Engineer: The target is a DUF7716 domain-containing protein from Actinomycetes: MEMLLGRVLCTAGELPWTHALFAPPDSRFDDESLPVLVWDVDDVADGATDLPSQASVLGYEYVLGIDDVQSIVANARAQRPGATTADLLLAFQHYLARDAFVVWTR

The starting minibinder is: NSLIDYRRELKREIRYLIMIIREIEGEEEYEYYKKLYLEYKEDLIFLENNFEYLFEIVEENGYKYKFKRRLRQ

The predicted pose of the binder on its target:
């Protein structure tokens, strides 16, 4: 399923938690209009290349599991119940860069 | 970098559990693997809420880091 990154973040809780997020190589995650894929991690003949084969044909690369995206968004909304798409994007970027949740209220 | 390695292994295990769970939805083993996933996910979230603090402790002391409780048992 193709979606914009901002849409993925805003609707994370409605996405299939067992799926993954894929993006073009060398993507910048500062743009809510970035086209991404939310795709089943099938062809799991064990990290075989096969979900990669569909993503590879399109040139997309694995970014995170949807369960991770859901955790990022849930954490951000717990800190800012009215978190905007821009807030969620910052939380997402922080996680990718720091391997940790953003902290806004300490 | 044992904390970084620990997080990496935890995420790898979680991804593996997700792949299993996806394949067996509706079967008896589902609840067993889902429980393992939730336990590992809880540990990951704790680590990720406290990662920078825990990392600083390890970096500043030059010794074994102190975070070990939830998975090494």
């Amino acid at each position: 399923m193709e979606m914009l990154l901002g849409r993925v973040l805003c609707t994370a809780g409605e996405l299939p938690w067992t799926h993954a997020l894929f993006a073009p190589p060398d993507s910048r995650f500062d743009d809510e209009s970035l086209p991404v894929l939310v795709w089943d991690v099938d062809d799991v003949a064990d990290g075989a290349t096969d979900l990669p084969s569909q993503a590879s044909v399109l040139g997309y690369e694995y970014v995170l599991g949807i369960d991770d995206v859901q955790s990022i968004v849930a954490n951000a909304r717990a800190q800012r119940p009215g978190a905007t798409t821009a807030d969620l994007l910052l939380a997402f970027q922080h996680y990718l860069a720091r391997d940790a949740f953003v902290v806004w209220t300490r | 970098n044992s904390l970084i390695d620990y997080r990496r292994e935890l995420k790898r295990e979680i991804r593996y559990l997700i792949m299993i769970i996806r394949e067996i939805e509706g079967e008896e083993e589902y609840e067993y693997y889902k429980k393992l996933y939730l336990e590992y996910k809880e540990d990951l979230i704790f680590l990720e809420n406290n990662f920078e603090y825990l990392f600083e402790i390890v970096e500043e002391n030059g010794y074994k880091y102190k975070f070990k409780r939830r998975l090494r048992q």

Analyst: All structures and binding effects discussed here are predicted rather than measured.

Engineer: What does Leu47Ile + Asn49Gln do to the binder?

Analyst: It is predicted to strengthen binding and becomes the parent sequence, on which new substitutions are made. Both positions lie in helix 2, and 47 has no lasting target contact either way. Gln49 still rests against target Phe101 but lacks Asn49's hydrogen bond to target Asn75, so the contacts don't explain the gain.

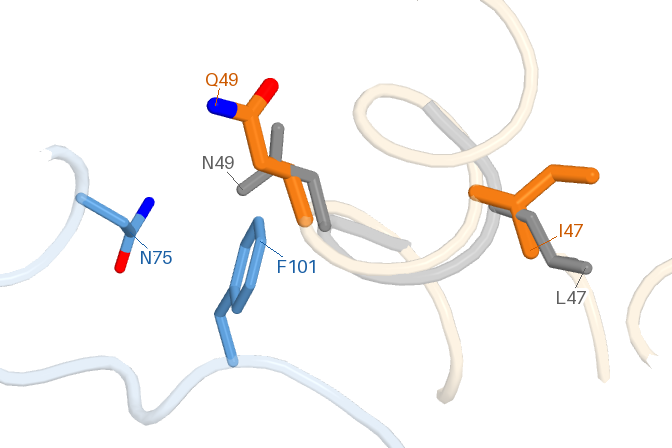
Leu47Ile + Asn49Gln with target Asn75 and Phe101, showing old side chains in gray, new ones in orange and target residues in blue. Dashes in these pictures mark polar contacts in a single prediction; the text goes by what most predictions agree on, which may be fewer bonds.

Engineer: And Lys34Met, in helix 2?

Analyst: It is predicted to be beneficial and is kept. Both side chains lie against target Trp17, but uncharged methionine probably suits that aromatic surface better.

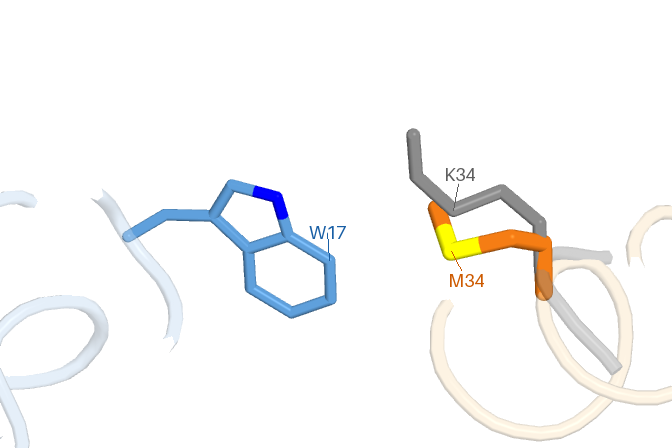
Lys34Met beside target Trp17.

Engineer: What about Arg7Lys + Ile45Asn + Tyr65Pro?

Analyst: This underperforms in silico and is dropped. Lys7, in helix 1, keeps the salt bridge to target Asp99 but loses arginine's hydrogen bond to target Tyr95. Binder Glu48 now sits near that aspartate, which may repel it. Asn45 meets target Phe101, and loop position 65 makes no stable contact. No single substitution can be blamed.

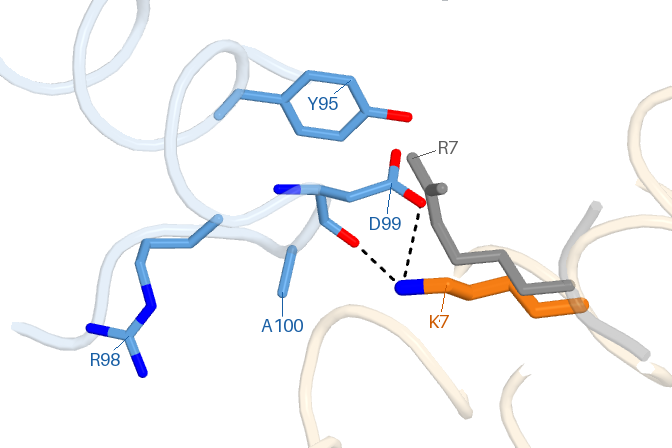
Arg7Lys with target Tyr95 and Asp99.

Engineer: How does Arg7Lys + Arg22Glu + Ile45Glu fare?

Analyst: It is predicted to bind far more weakly, with no reliable placement on the target. Binder Arg22, in helix 1, forms salt bridges with target Asp40 and Asp42, so reversing its charge plausibly contributes.

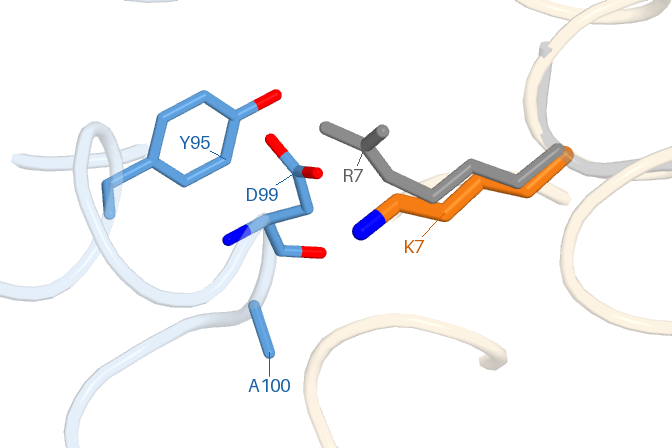
Arg7Lys laid onto the parent's pose, near target Tyr95 and Asp99.

Engineer: And Glu48Asn alone?

Analyst: It is predicted to be strongly deleterious. This helix 2 position keeps its backbone hydrogen bond with target Phe101, but binder residues 7, 11 and 48 all lose their hydrogen bonds to target Tyr95. Binder Lys11 also switches from target Asp68 to Asp99. In this parent sequence, Glu48 seems to organize a polar network.

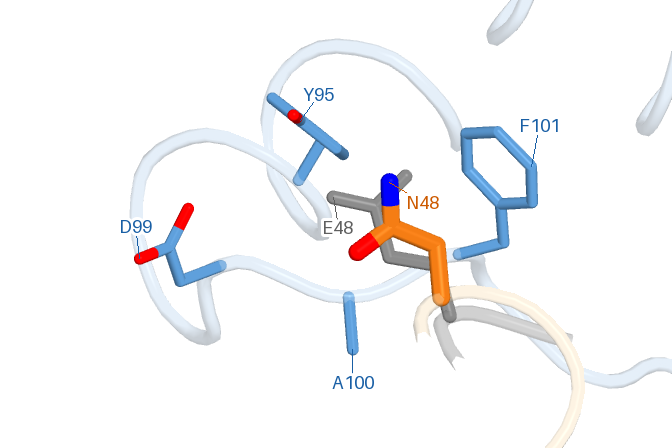
Glu48Asn with target Tyr95 and Phe101.

Engineer: What happens with Arg15Ile + Arg22Trp?

Analyst: Predicted binding weakens greatly, and the binding geometry becomes uncertain. In the parent sequence, Arg15 of helix 1 leans on target Tyr62. Tryptophan at 22 cannot form salt bridges with the target's aspartates, a likely cost, though either substitution could matter.

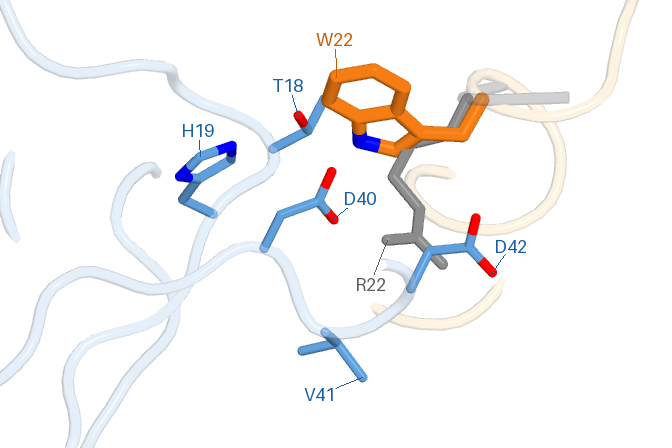
Arg22Trp laid onto the parent's pose, near target Asp40 and Asp42.

Engineer: And Arg22Lys + Glu48Asn?

Analyst: The pair underperforms the parent sequence in silico. Lys22 preserves both salt bridges and touches target Thr18, but the three hydrogen bonds to target Tyr95 disappear again, which may account for the loss in this setting.

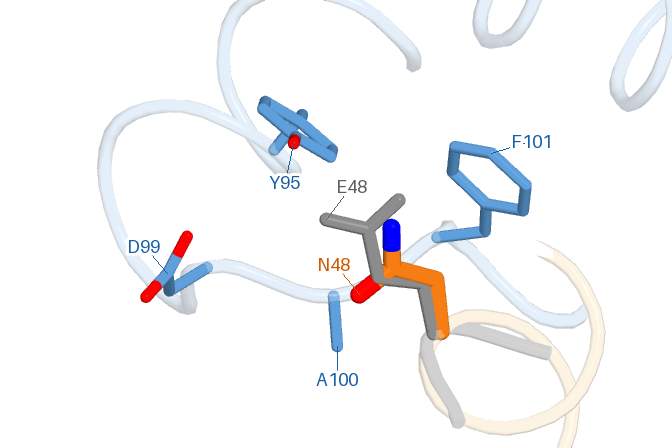
Glu48Asn near target Tyr95, Ala100 and Phe101.

Engineer: What does Arg15Val + Glu48Phe do?

Analyst: It is predicted to weaken binding, so the parent sequence stands. The short Val15 loses arginine's contact with target Tyr62. Phe48 lies against target Tyr95, Asp99, Ala100 and Phe101 and keeps the backbone hydrogen bond, but the polar network around Tyr95 is lost. The ring's packing apparently does not make up for what the two substitutions remove.

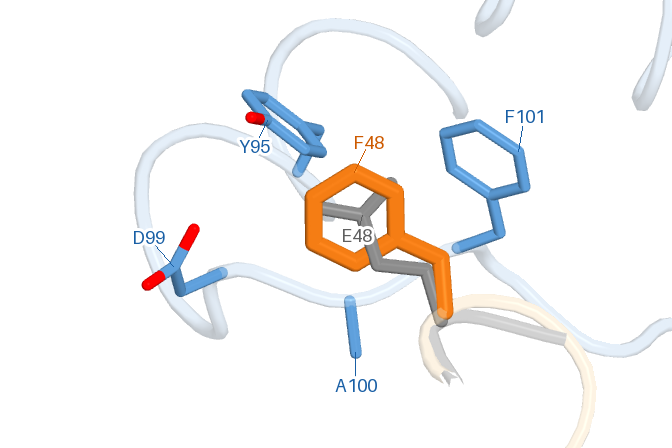
Glu48Phe with target Tyr95, Asp99, Ala100 and Phe101.

Engineer: What about Arg7Lys + Arg22Lys + Glu48Asn?

Analyst: This is predicted to bind more tightly and becomes the parent sequence. Binder Lys7 and Lys11 both form salt bridges with target Asp99. Lys22 engages target Thr18, Asp40 and the Val41 backbone, while binder Arg15 and Met19 settle against target Val44. Only Arg7Lys separates this from the Arg22Lys + Glu48Asn round, so lysine helps in this setting. Perhaps the smaller cation fits better once Asn48 is present and the bonds to target Tyr95 are gone.

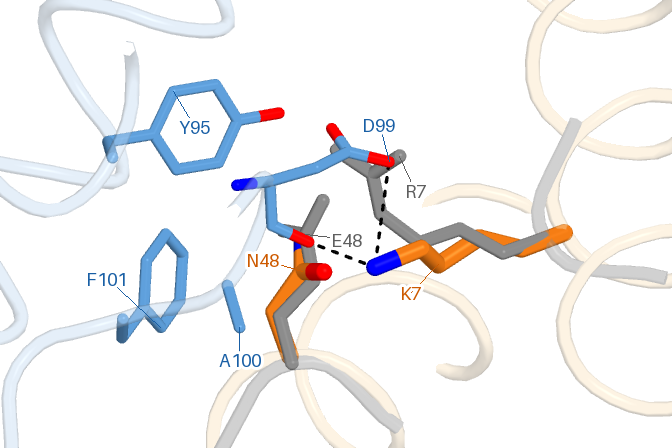
Arg7Lys + Glu48Asn with target Tyr95, Asp99 and Phe101.

Engineer: How does Asp43Glu compare with that?

Analyst: It is predicted to be neutral and is not kept. This helix 2 position has no lasting target contact with either side chain, and its charge is unchanged.

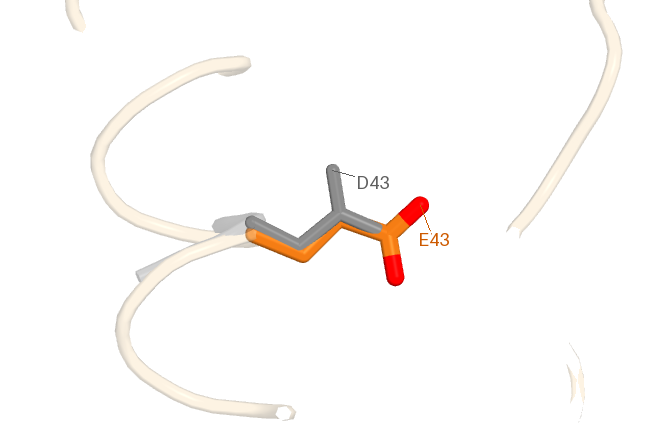
Asp43Glu, with no target residue near enough to draw.

Engineer: And Arg12Phe + Glu56Lys?

Analyst: Predicted binding is about the same, and the parent sequence stays. Neither position, 12 in helix 1 or 56 in helix 2, holds a contact with the target before or after. Binder Arg15 slips away from target Val44 at no evident cost.

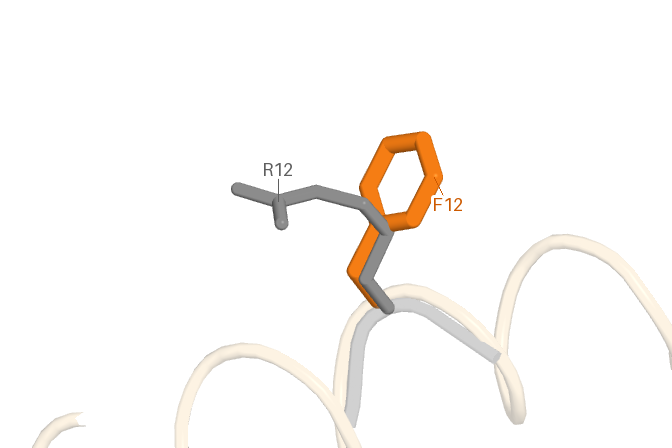
Arg12Phe, with no target residue close enough to appear.

Engineer: What comes of Ile45Leu + Glu52Thr?

Analyst: This helix 2 pair is predicted to be deleterious. Ile45 fits against target Ser71 and Phe101, whereas leucine keeps only Phe101. Thr52 gives up a marginal contact with target Arg98, and binder Lys41 no longer rests against target Asp67. Isoleucine's branching may suit the site better, but the lost negative charge at 52 could also matter.

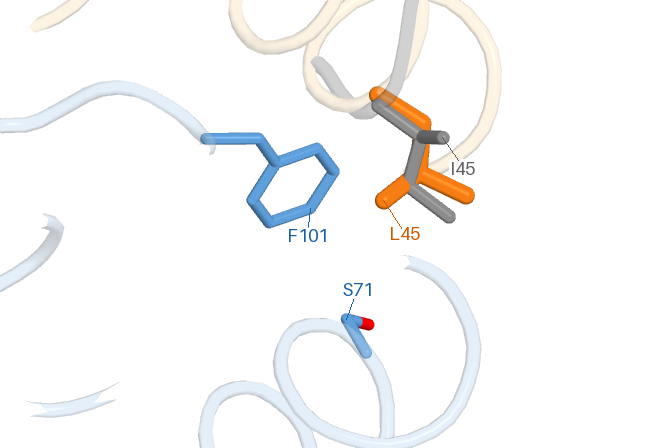
Ile45Leu with target Ser71 and Phe101.

Engineer: And Lys22Leu + Gln49Ile + Glu52His?

Analyst: It underperforms by a wide margin in silico, with no dependable bound arrangement. Leucine cannot reproduce Lys22's salt bridge to target Asp40 or its hydrogen bond to the target's Val41 backbone. That fits a need for positive charge at 22, although the substitutions beside target Phe101 and Arg98 may contribute.

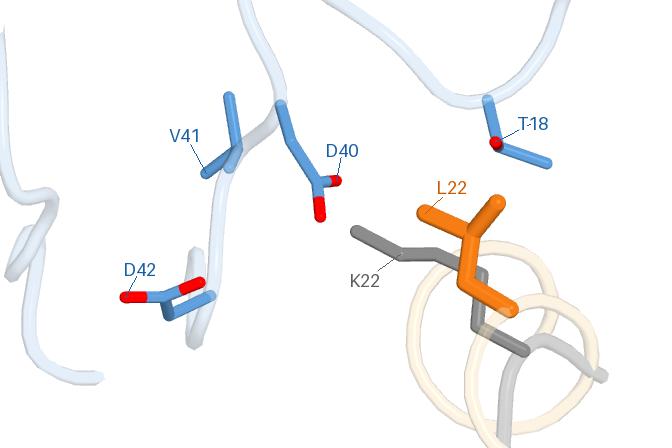
Lys22Leu laid onto the parent's pose, near target Thr18, Asp40 and Val41.

Engineer: What about Arg15Val + Leu44Asn + Ile45Ser?

Analyst: It is predicted to bind much more weakly, and its position on the target is too uncertain to assign contacts. In the parent sequence, Arg15 meets target Val44, Leu44 grazes target Asp68, and Ile45 sits against target Ser71 and Phe101. Small polar residues at 44 and 45 probably remove useful nonpolar surface from helix 2, but the three effects cannot be separated.

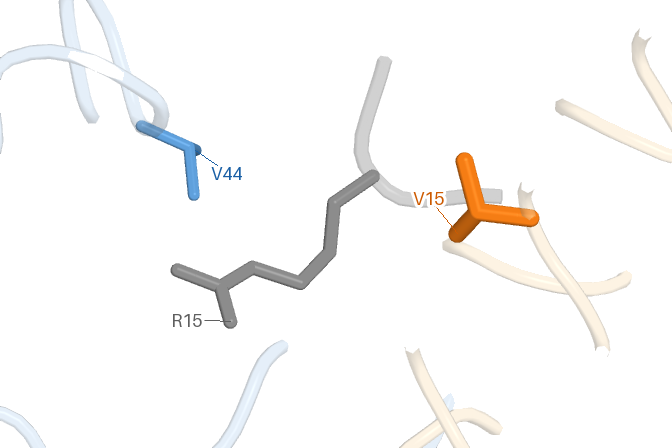
Arg15Val laid onto the parent's pose, near target Val44.

Engineer: What does the reversion Asn48Glu do?

Analyst: It is predicted to weaken binding. Binder Glu48 and Lys11 regain their hydrogen bonds to target Tyr95, but the glutamate lies close to negatively charged target Asp99, and binder Arg15 leaves target Val44. The same close approach of like charges appears in the Arg7Lys + Ile45Asn + Tyr65Pro round. The preference at 48 thus seems to depend on position 7: glutamate with arginine, asparagine with lysine.

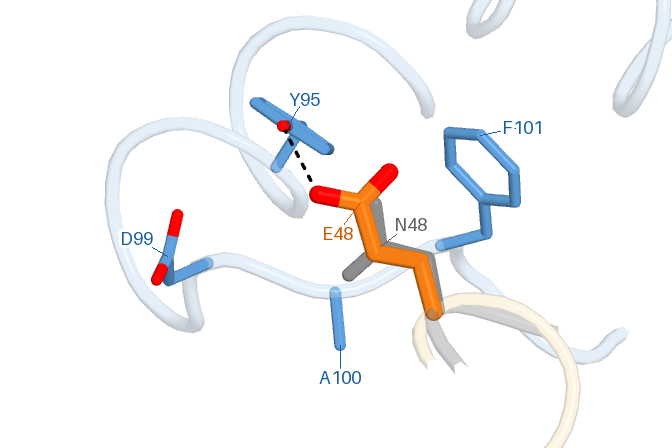
Asn48Glu with target Tyr95, Asp99 and Phe101.

Engineer: And Arg15Tyr + Ile21Phe + Asn48Tyr?

Analyst: The combination is predicted to be highly deleterious and yields no trustworthy complex. The parent's Arg15 touches target Val44, Ile21 in helix 1 touches target Trp17, and Asn48 touches target Ala100 and Phe101. Three aromatic rings may crowd these sites, though there are no reliable new contacts to confirm that.

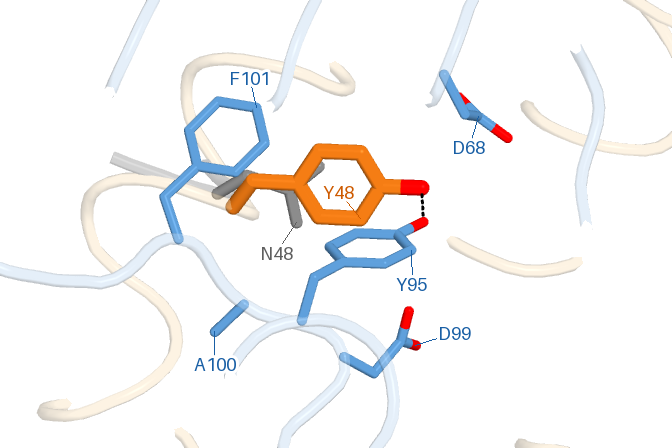
Asn48Tyr with target Tyr95, Ala100 and Phe101.

Engineer: How does Lys7Ser + Lys11Arg + Ile45Tyr fare?

Analyst: In silico, it greatly underperforms the parent sequence. Ser7 scarcely reaches target Asp99, losing both the salt bridge and the hydrogen bond to its backbone. Binder Arg11 and Arg8 do pair with that aspartate, and Tyr45 forms a hydrogen bond to target Asn75. However, binder Ile21 loses target Trp17, Lys22 loses target Val41, and Asn48 trades target Ala100 for Tyr95. The new contacts may come at the expense of the overall fit.

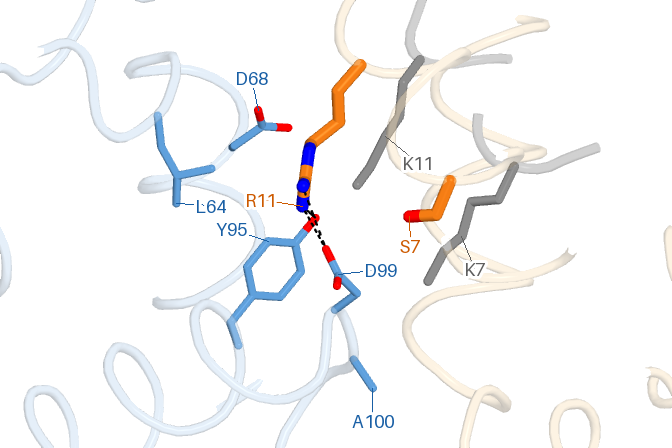
Lys7Ser + Lys11Arg with target Leu64, Tyr95 and Asp99.

Engineer: And Gln49Met?

Analyst: It is predicted to be neutral and is not carried forward. Both side chains lie against target Phe101, which suggests that glutamine's amide adds little there.

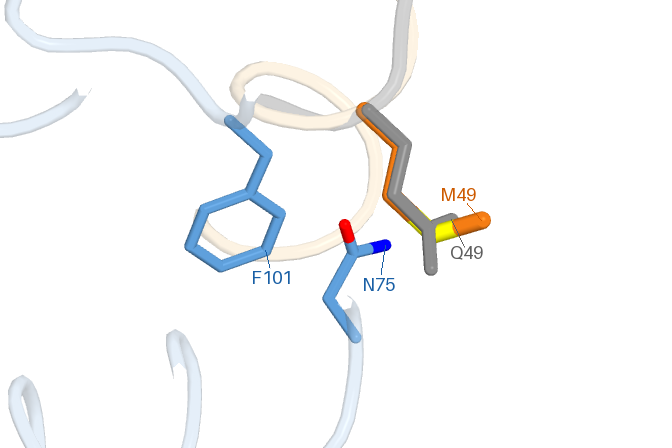
Gln49Met with target Asn75 and Phe101.

Engineer: Which design comes out best overall?

Analyst: The one carrying Arg7Lys + Arg22Lys + Lys34Met + Leu47Ile + Glu48Asn + Asn49Gln. It is predicted to bind far more tightly than the starting design, with a confidently modelled interface: NSLIDYKRELKREIRYLIMIIKEIEGEEEYEYYMKLYLEYKEDLIFINQNFEYLFEIVEENGYKYKFKRRLRQ

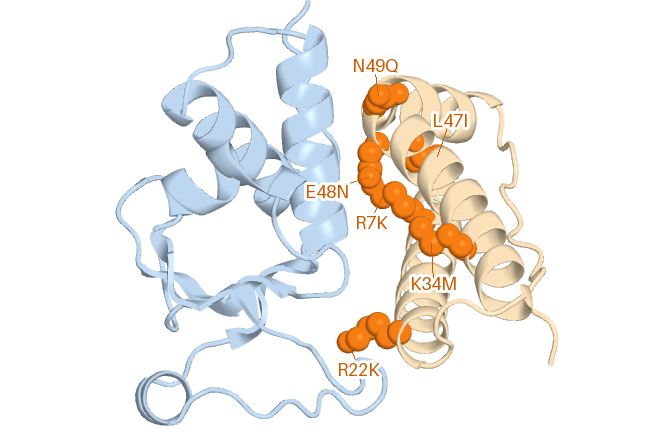
The final complex, with the target in pale blue, the binder in pale orange and side chains that differ from the start as orange spheres.

Engineer: So what does this target want from a binder?

Analyst: The predictions favor positive side chains facing its aspartates: binder Lys7 and Lys11 at target Asp99, Lys22 at target Asp40, and Lys41 at target Asp67 and Asp68. They also favor two areas of nonpolar packing. Binder Ile18, Ile21, Met34 and Tyr37 surround target Trp17, while binder Ile45, Asn48, Gln49 and Phe51 cover target Ala100 and Phe101. Position 48 adds a backbone hydrogen bond and is best chosen together with position 7, whereas 49 accepts glutamine or methionine.

They disfavor glutamate at 48 alongside Lys7. Less certainly, since these changes come in combinations, they argue against removing the positive charge at 7 or 22, replacing Ile45, or adding several bulky aromatics to the interface.